The binder covers a mixed surface on the SUMO-conjugating enzyme UBC9. A helix rich in arginine and lysine leads into a histidine-bearing loop, and beside these lie short strands and turns with many small side chains.

The target sequence is: MSNLVTNRLAQERKDWRKDHPHGFIAKPSTKRDKNGDTVTDLTKWQCAIPGKPDTIWAGASYPLTLEFGNDYPAKPPRVAFPAGFFHPNVYPTGKVCLSILNEDKGWKPSVSIKQILIGVQELLDTPNMSDPAQQDAYDQLRKSKATYEKKVREQARKYGANSGGAGDEIILL

The starting design, an 82-residue helical minibinder, is: NEEENEIIEEIIDELEDLVKAIERRMIALEYIVRQIAERLPDEEERRELRRRYREHRARILRIVRRIQRVIRELVDIQDENQ

Predicted structure:
Amino acid sequence: MSNLVTNRLAQERKDWRKDHPHGFIAKPSTKRDKNGDTVTDLTKWQCAIPGKPDTIWAGASYPLTLEFGNDYPAKPPRVAFPAGFFHPNVYPTGKVCLSILNEDKGWKPSVSIKQILIGVQELLDTPNMSDPAQQDAYDQLRKSKATYEKKVREQARKYGANSGGAGDEIILL
Amino acid sequence: NEEENEIIEEIIDELEDLVKAIERRMIALEYIVRQIAERLPDEEERRELRRRYREHRARILRIVRRIQRVIRELVDIQDENQ
């Protein structure tokens, strides 16, 4: 990875550590080198975004990964939820379709990781029906909002903060 | 120096893990509050539950901001050691 990419990502990590919105997680991955030592991999970040309050996405933390190529920051990172994530603007592979992540539309080298994660959070409850990335979620939102919202709530239960799908834990009163 | 920065890095990591644990608990609490509110028949009771939750959340977030201020100061010390 070039010094330009590494220096930019080191600065992004520093800025994130000093200030970021509550509930968001953005942390570079680690890997082991051939000597067994743990080293930071600045090109792959393990992230999580909270569902926006007062939306059907609330009450959960949605994992996603950011992968930075050698042409970053001239080109955007690849941003992905787990494969099969249910949302009209998420490809079946999990790749997020959003204008600020598209080098031909809204991407600029000045776009920060913070701005990316906030933009993805906003996208969850404000889908762009003009640019569908997955047919299943798009069709359901078009045809039956109630069925769409039921699937989103089922997904939110899966990504509840205690564990995916553990929304039935006992609550002592 | 480099040894000092490694110790500072460990402290930052522990503080970040603490913040993550606090925020995960708040997300779990938000879920629980939503489930209880859906089962309350009276709108005034629902409104009061949400108000109490928001007040609790605000208190917890003030604690998180204080921890994050310490993290910022530690990052600044690392920068000064470069």

All structures and binding outcomes described here come from computation rather than measurement. Each step makes one or more substitutions in the template, the best binder found so far.

## Step 1: I27V

The I27V variant is predicted to underperform the template. On the binder's first helix, I27 rests against target G59 and A60. Valine, one carbon shorter, keeps target A60 but trades G59 for S61, while binder Q68 gains a hydrogen bond to target H20. The smaller side chain may cover this patch less well in the present setting, though the contacts give no clear reason.

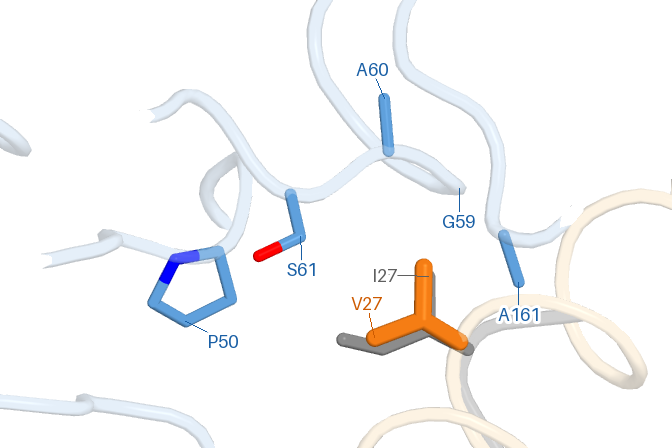
Binder substitution I27V near target G59, A60 and S61, with the old side chain in gray, the new one in orange and target residues in blue. These views use one predicted model apiece and draw its polar contacts as dashes; the description keeps to bonds found in a majority of the models.

## Step 2: D79N

With D79N, the binder is expected to bind more weakly than the template. D79, on the second helix, lies against target K14 and forms a salt bridge with it. Asparagine has a similar shape but no charge, and offers only a hydrogen bond. Binder V75 also loses contact with that lysine. The charge probably helps hold the lysine against the helix, and D79 stays.

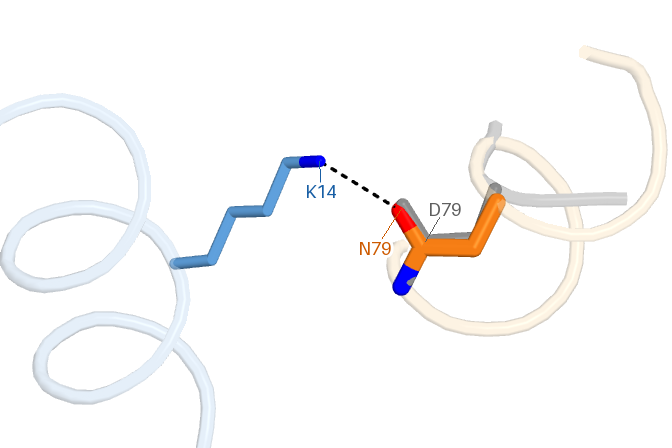
Binder substitution D79N beside target K14.

## Step 3: V64Y

V64Y is classed as strongly affinity-reducing in the prediction. Binder V64 sits against target H22. Tyrosine keeps that contact and adds a hydrogen bond, but the binder shifts: its E23 loses hold of target H22, and its I27 leaves target G59. A new salt bridge from binder D13 to target R13 does not compensate. The ring is probably too bulky for this site.

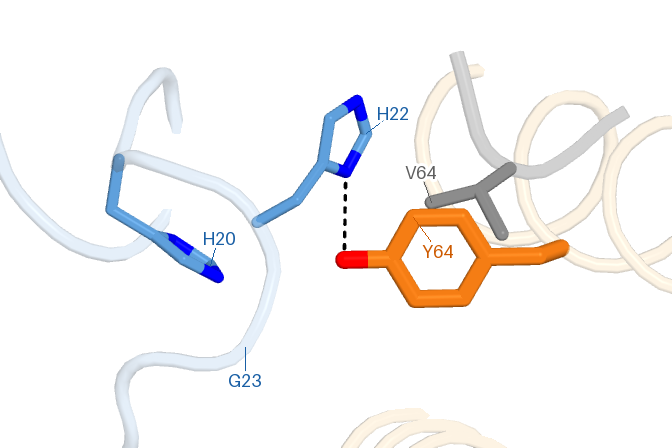
Binder substitution V64Y with target H20, H22 and G23.

## Step 4: V75Q

Carrying V75Q, the binder is predicted to bind far worse than the template. V75, on the second helix, nestles against target K14 and K18. Lysine is charged only at its tip, and its hydrocarbon stem makes a good partner for valine. The glutamine variant cannot be placed reliably on the target, so its contacts are unknown, but a longer, polar side chain plausibly spoils that fit.

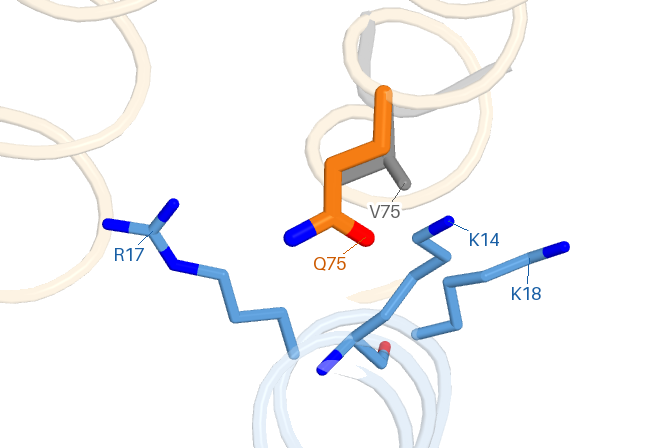
Binder substitution V75Q, laid onto the earlier design's pose, with target K14, R17 and K18.

## Step 5: E16M+E30A

E16M+E30A leaves predicted affinity about where it is. On the first helix, M16 still leans on target R17 but cannot make glutamate's salt bridge. Binder A30 gives up the packing and backbone hydrogen bond that E30 makes with target G59.

The binder also shifts. Its R34 stops packing against target A58, while its E23, R24 and I71 pick up target H20, I25 and R17, respectively. Gains may offset losses, but the two substitutions cannot be judged separately, and neither is kept.

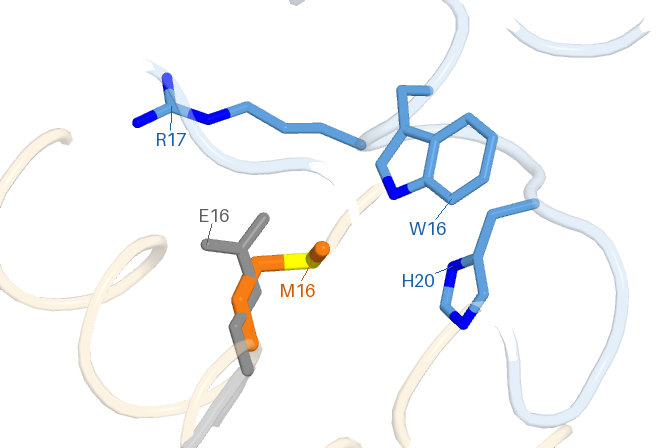
Binder substitution E16M with target W16, R17 and H20.

## Step 6: L61V

In a word, the prediction for L61V is worse. Leucine and valine both touch target H22 from the second helix, but with valine the binder moves and its I27 meets target S61. The shorter side chain may require a less favorable placement to reach the histidine, and valine is also a poorer helix former. L61 remains.

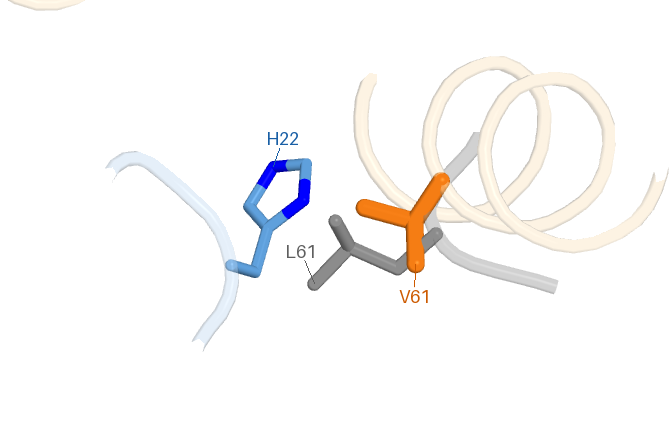
Binder substitution L61V beside target H22.

## Step 7: V75E

The V75E variant falls far below the template in computed binding. An acid might seem a natural partner for target K14 and K18, against which valine packs, yet no dependable bound arrangement emerges. Together with V75Q, this suggests that the position needs compact nonpolar contact, which an opposite charge cannot replace.

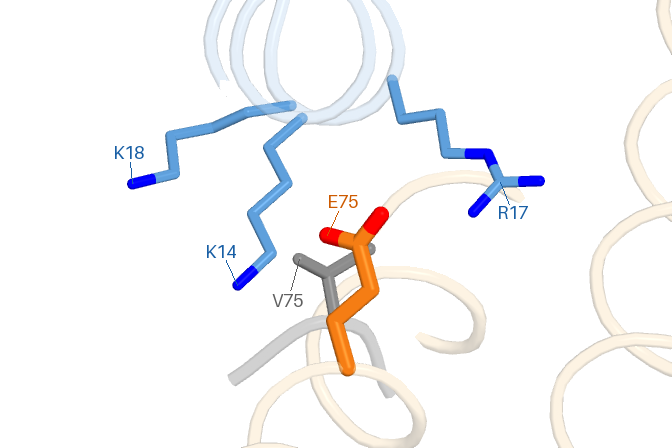
Binder substitution V75E with target K14, R17 and K18.

## Step 8: D13W

D13W gives a binder that is modelled to bind more weakly than the template. D13, on the first helix, forms a salt bridge with target R17. Tryptophan can stack against arginine, but here it only grazes target R13 and R17. The binder apparently gives up a charge pair for little packing, and D13 is retained.

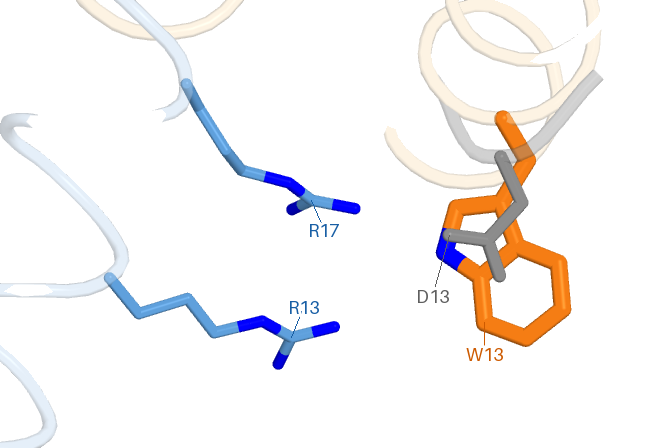
Binder substitution D13W with target R13 and R17.

## Step 9: K20I

K20I is computed to be affinity-enhancing. On the first helix, K20 lies against target I25 but brings its positive charge close to target K27. Isoleucine preserves the packing and removes the charge. Binder D13 then switches its salt bridge from target R17 to K27, while binder R24 and I71 settle against target I25 and R17, respectively. Relief of repulsion and a better nonpolar match are the likely reasons. K20I enters the template.

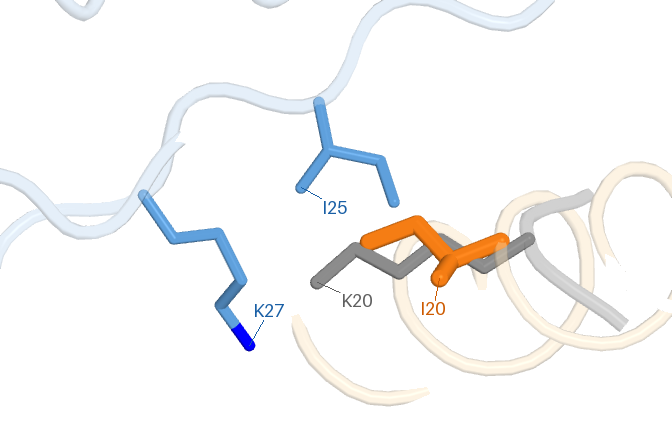
Binder substitution K20I with target I25 and K27.

## Step 10: E9M

Carrying E9M, the binder is expected to bind worse than the new template. E9, early in the first helix, pairs with target R13 and R17, whereas methionine merely brushes the latter. Other binder acids rearrange: D13 returns from target K27 to R17, and E16 pairs with target R13. This does not appear to replace an acid at position 9, so E9 stays.

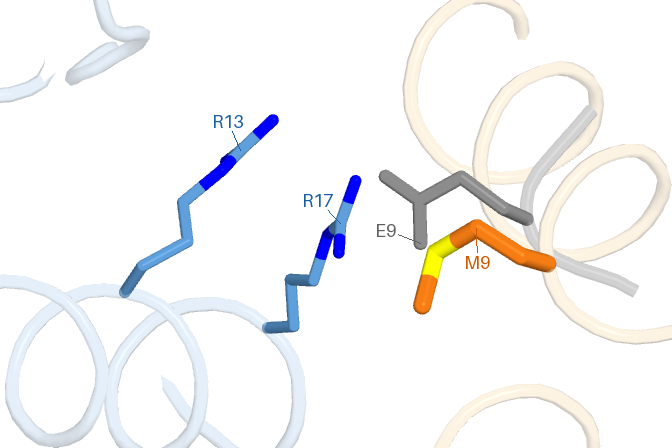
Binder substitution E9M with target R13 and R17.

## Step 11: R24F

R24F makes little difference to modelled affinity. On the first helix, R24 contacts target I25 and donates a hydrogen bond to the backbone of target S163. Phenylalanine loses that bond but spreads across target I25, S61, G167 and I170. The broader packing may simply balance the lost polar contact, and the template is unchanged.

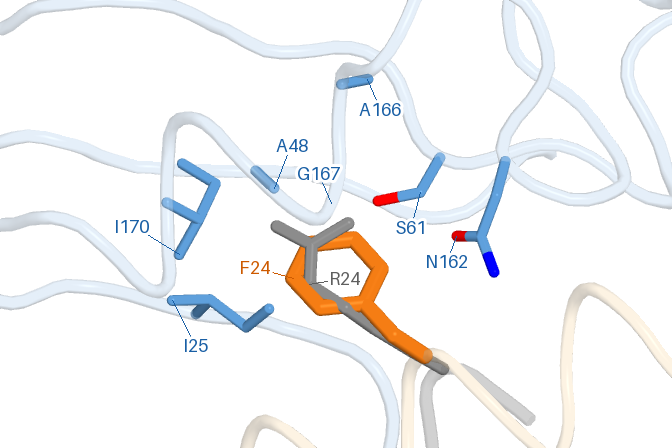
Binder substitution R24F with target residues including I25, S61, G167 and I170.

## Step 12: E30D

The computed verdict on E30D is neutral. E30, late in the first helix, touches target G59, while the shorter aspartate finds no lasting partner. Binder M26 gains contact with target H22, and binder Y31 loses target R157. The glutamate's contact seems to contribute little, and the substitution is not adopted.

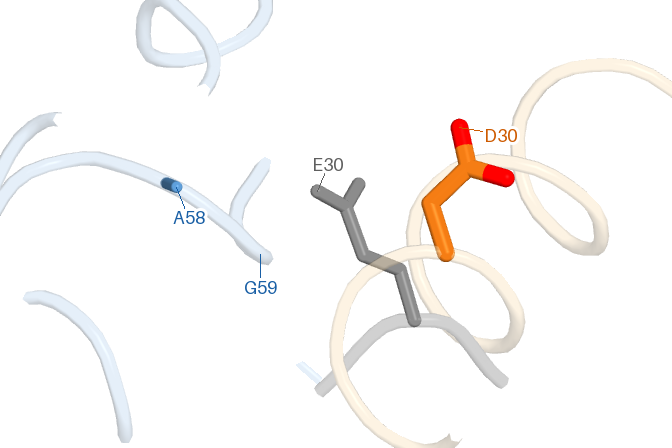
Binder substitution E30D with target A58 and G59.

## Step 13: R24L+I27V

R24L+I27V is predicted to outperform the template. Binder L24 keeps contact with target I25 and packs against target S163, where arginine makes a hydrogen bond to the backbone. Binder V27 touches target A60, S61 and S163, just as isoleucine does in this template.

The two positions lie about one helical turn apart, and smaller nonpolar side chains may fit well there together. I27V alone is unfavorable in step 1, but that design also lacks K20I, and R24L is never tested alone. The credit therefore goes to the pair, and both are carried forward.

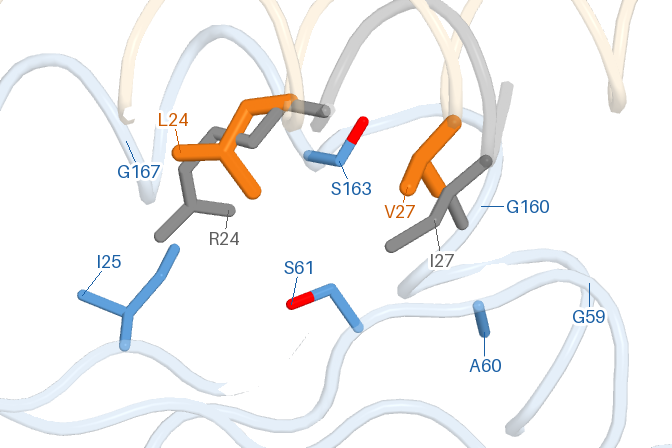
Binder substitutions R24L+I27V with target residues including I25, A60, S61 and S163.

## Step 14: R72D

With R72D, computed binding is weaker than the template's. R72, on the second helix, lies along target K18 and hydrogen-bonds to its backbone. Aspartate replaces this with a salt bridge to the same lysine. Elsewhere, binder V75 loses target R17, and binder R25 gains target E169. Arginine's reach and packing seem to be worth more here than charge complementarity, and R72 is kept.

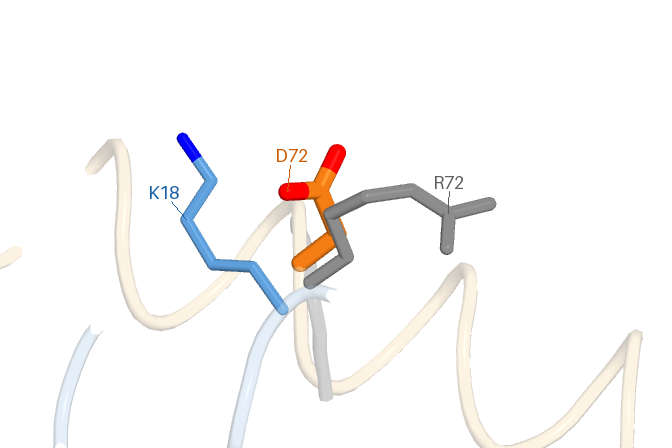
Binder substitution R72D beside target K18.

## Step 15: A28R

The prediction classes A28R as affinity-enhancing. From the first helix, A28 scarcely reaches target G160 and S163. Arginine extends along target A161 and S163 and hydrogen-bonds to the backbone of A161. Binder I20 and L24 also gain contact with target K27 and G164, respectively. The long side chain probably spans a gap that alanine leaves open. A28R joins the template.

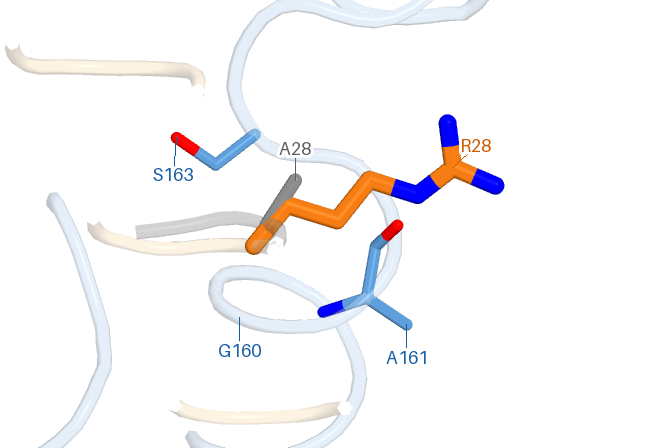
Binder substitution A28R with target G160, A161 and S163.

## Step 16: E30L

Carrying E30L, the binder is predicted to bind much like the template. Binder E30 now has no persistent target contact, and leucine only skims target G59. Binder E23 loses its hydrogen bond to target H22. As with aspartate, the result suggests a tolerant position at the rim of the interface, and E30 stays.

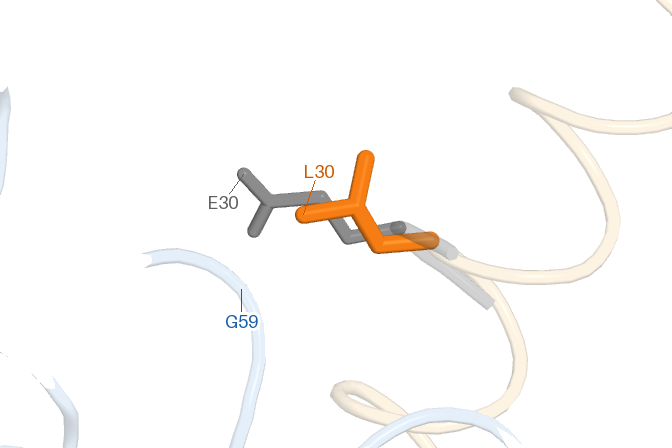
Binder substitution E30L beside target G59.

## The resulting design

The best design overall carries K20I+R24L+I27V+A28R. It is predicted to bind far better than the starting design, and its interface is modelled with confidence.

Its sequence is: NEEENEIIEEIIDELEDLVIAIELRMVRLEYIVRQIAERLPDEEERRELRRRYREHRARILRIVRRIQRVIRELVDIQDENQ

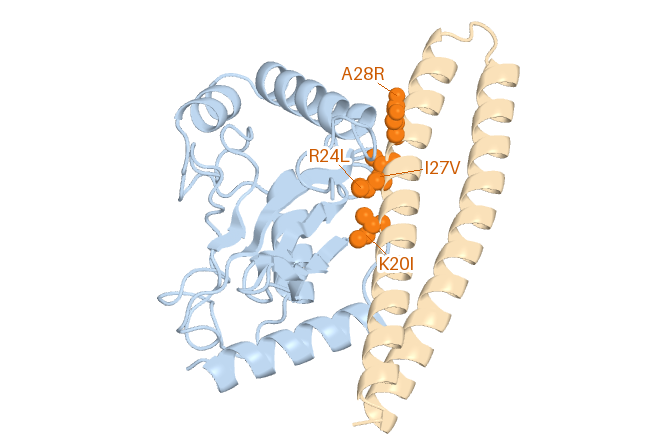
The whole final complex, with the target in pale blue, the binder in pale orange and the side chains that differ from the start as orange spheres.

## What UBC9 asks of a binder

Opposite the target's basic residues, the predictions favor acids at binder positions 9, 13 and 79, which together engage target R13, K14, R17 and K27. Extra negative charge is not automatically helpful, because the stems of these basic residues also offer packing surface. Binder position 75 strongly prefers valine to glutamine or glutamate, and position 72 prefers arginine to aspartate.

Around target H22, size appears decisive. The predictions favor binder L61 and V64, and disfavor shortening the first or placing a bulky ring at the second.

Across target I25, A60 and S61, they favor aliphatic side chains: isoleucine at binder position 20, and leucine at 24 together with valine at 27. A positive charge at position 20, close to target K27, is best avoided, whereas arginine at binder position 28 usefully reaches the backbone of target A161. An aromatic ring at binder position 24 and changes at position 30 bring no predicted gain.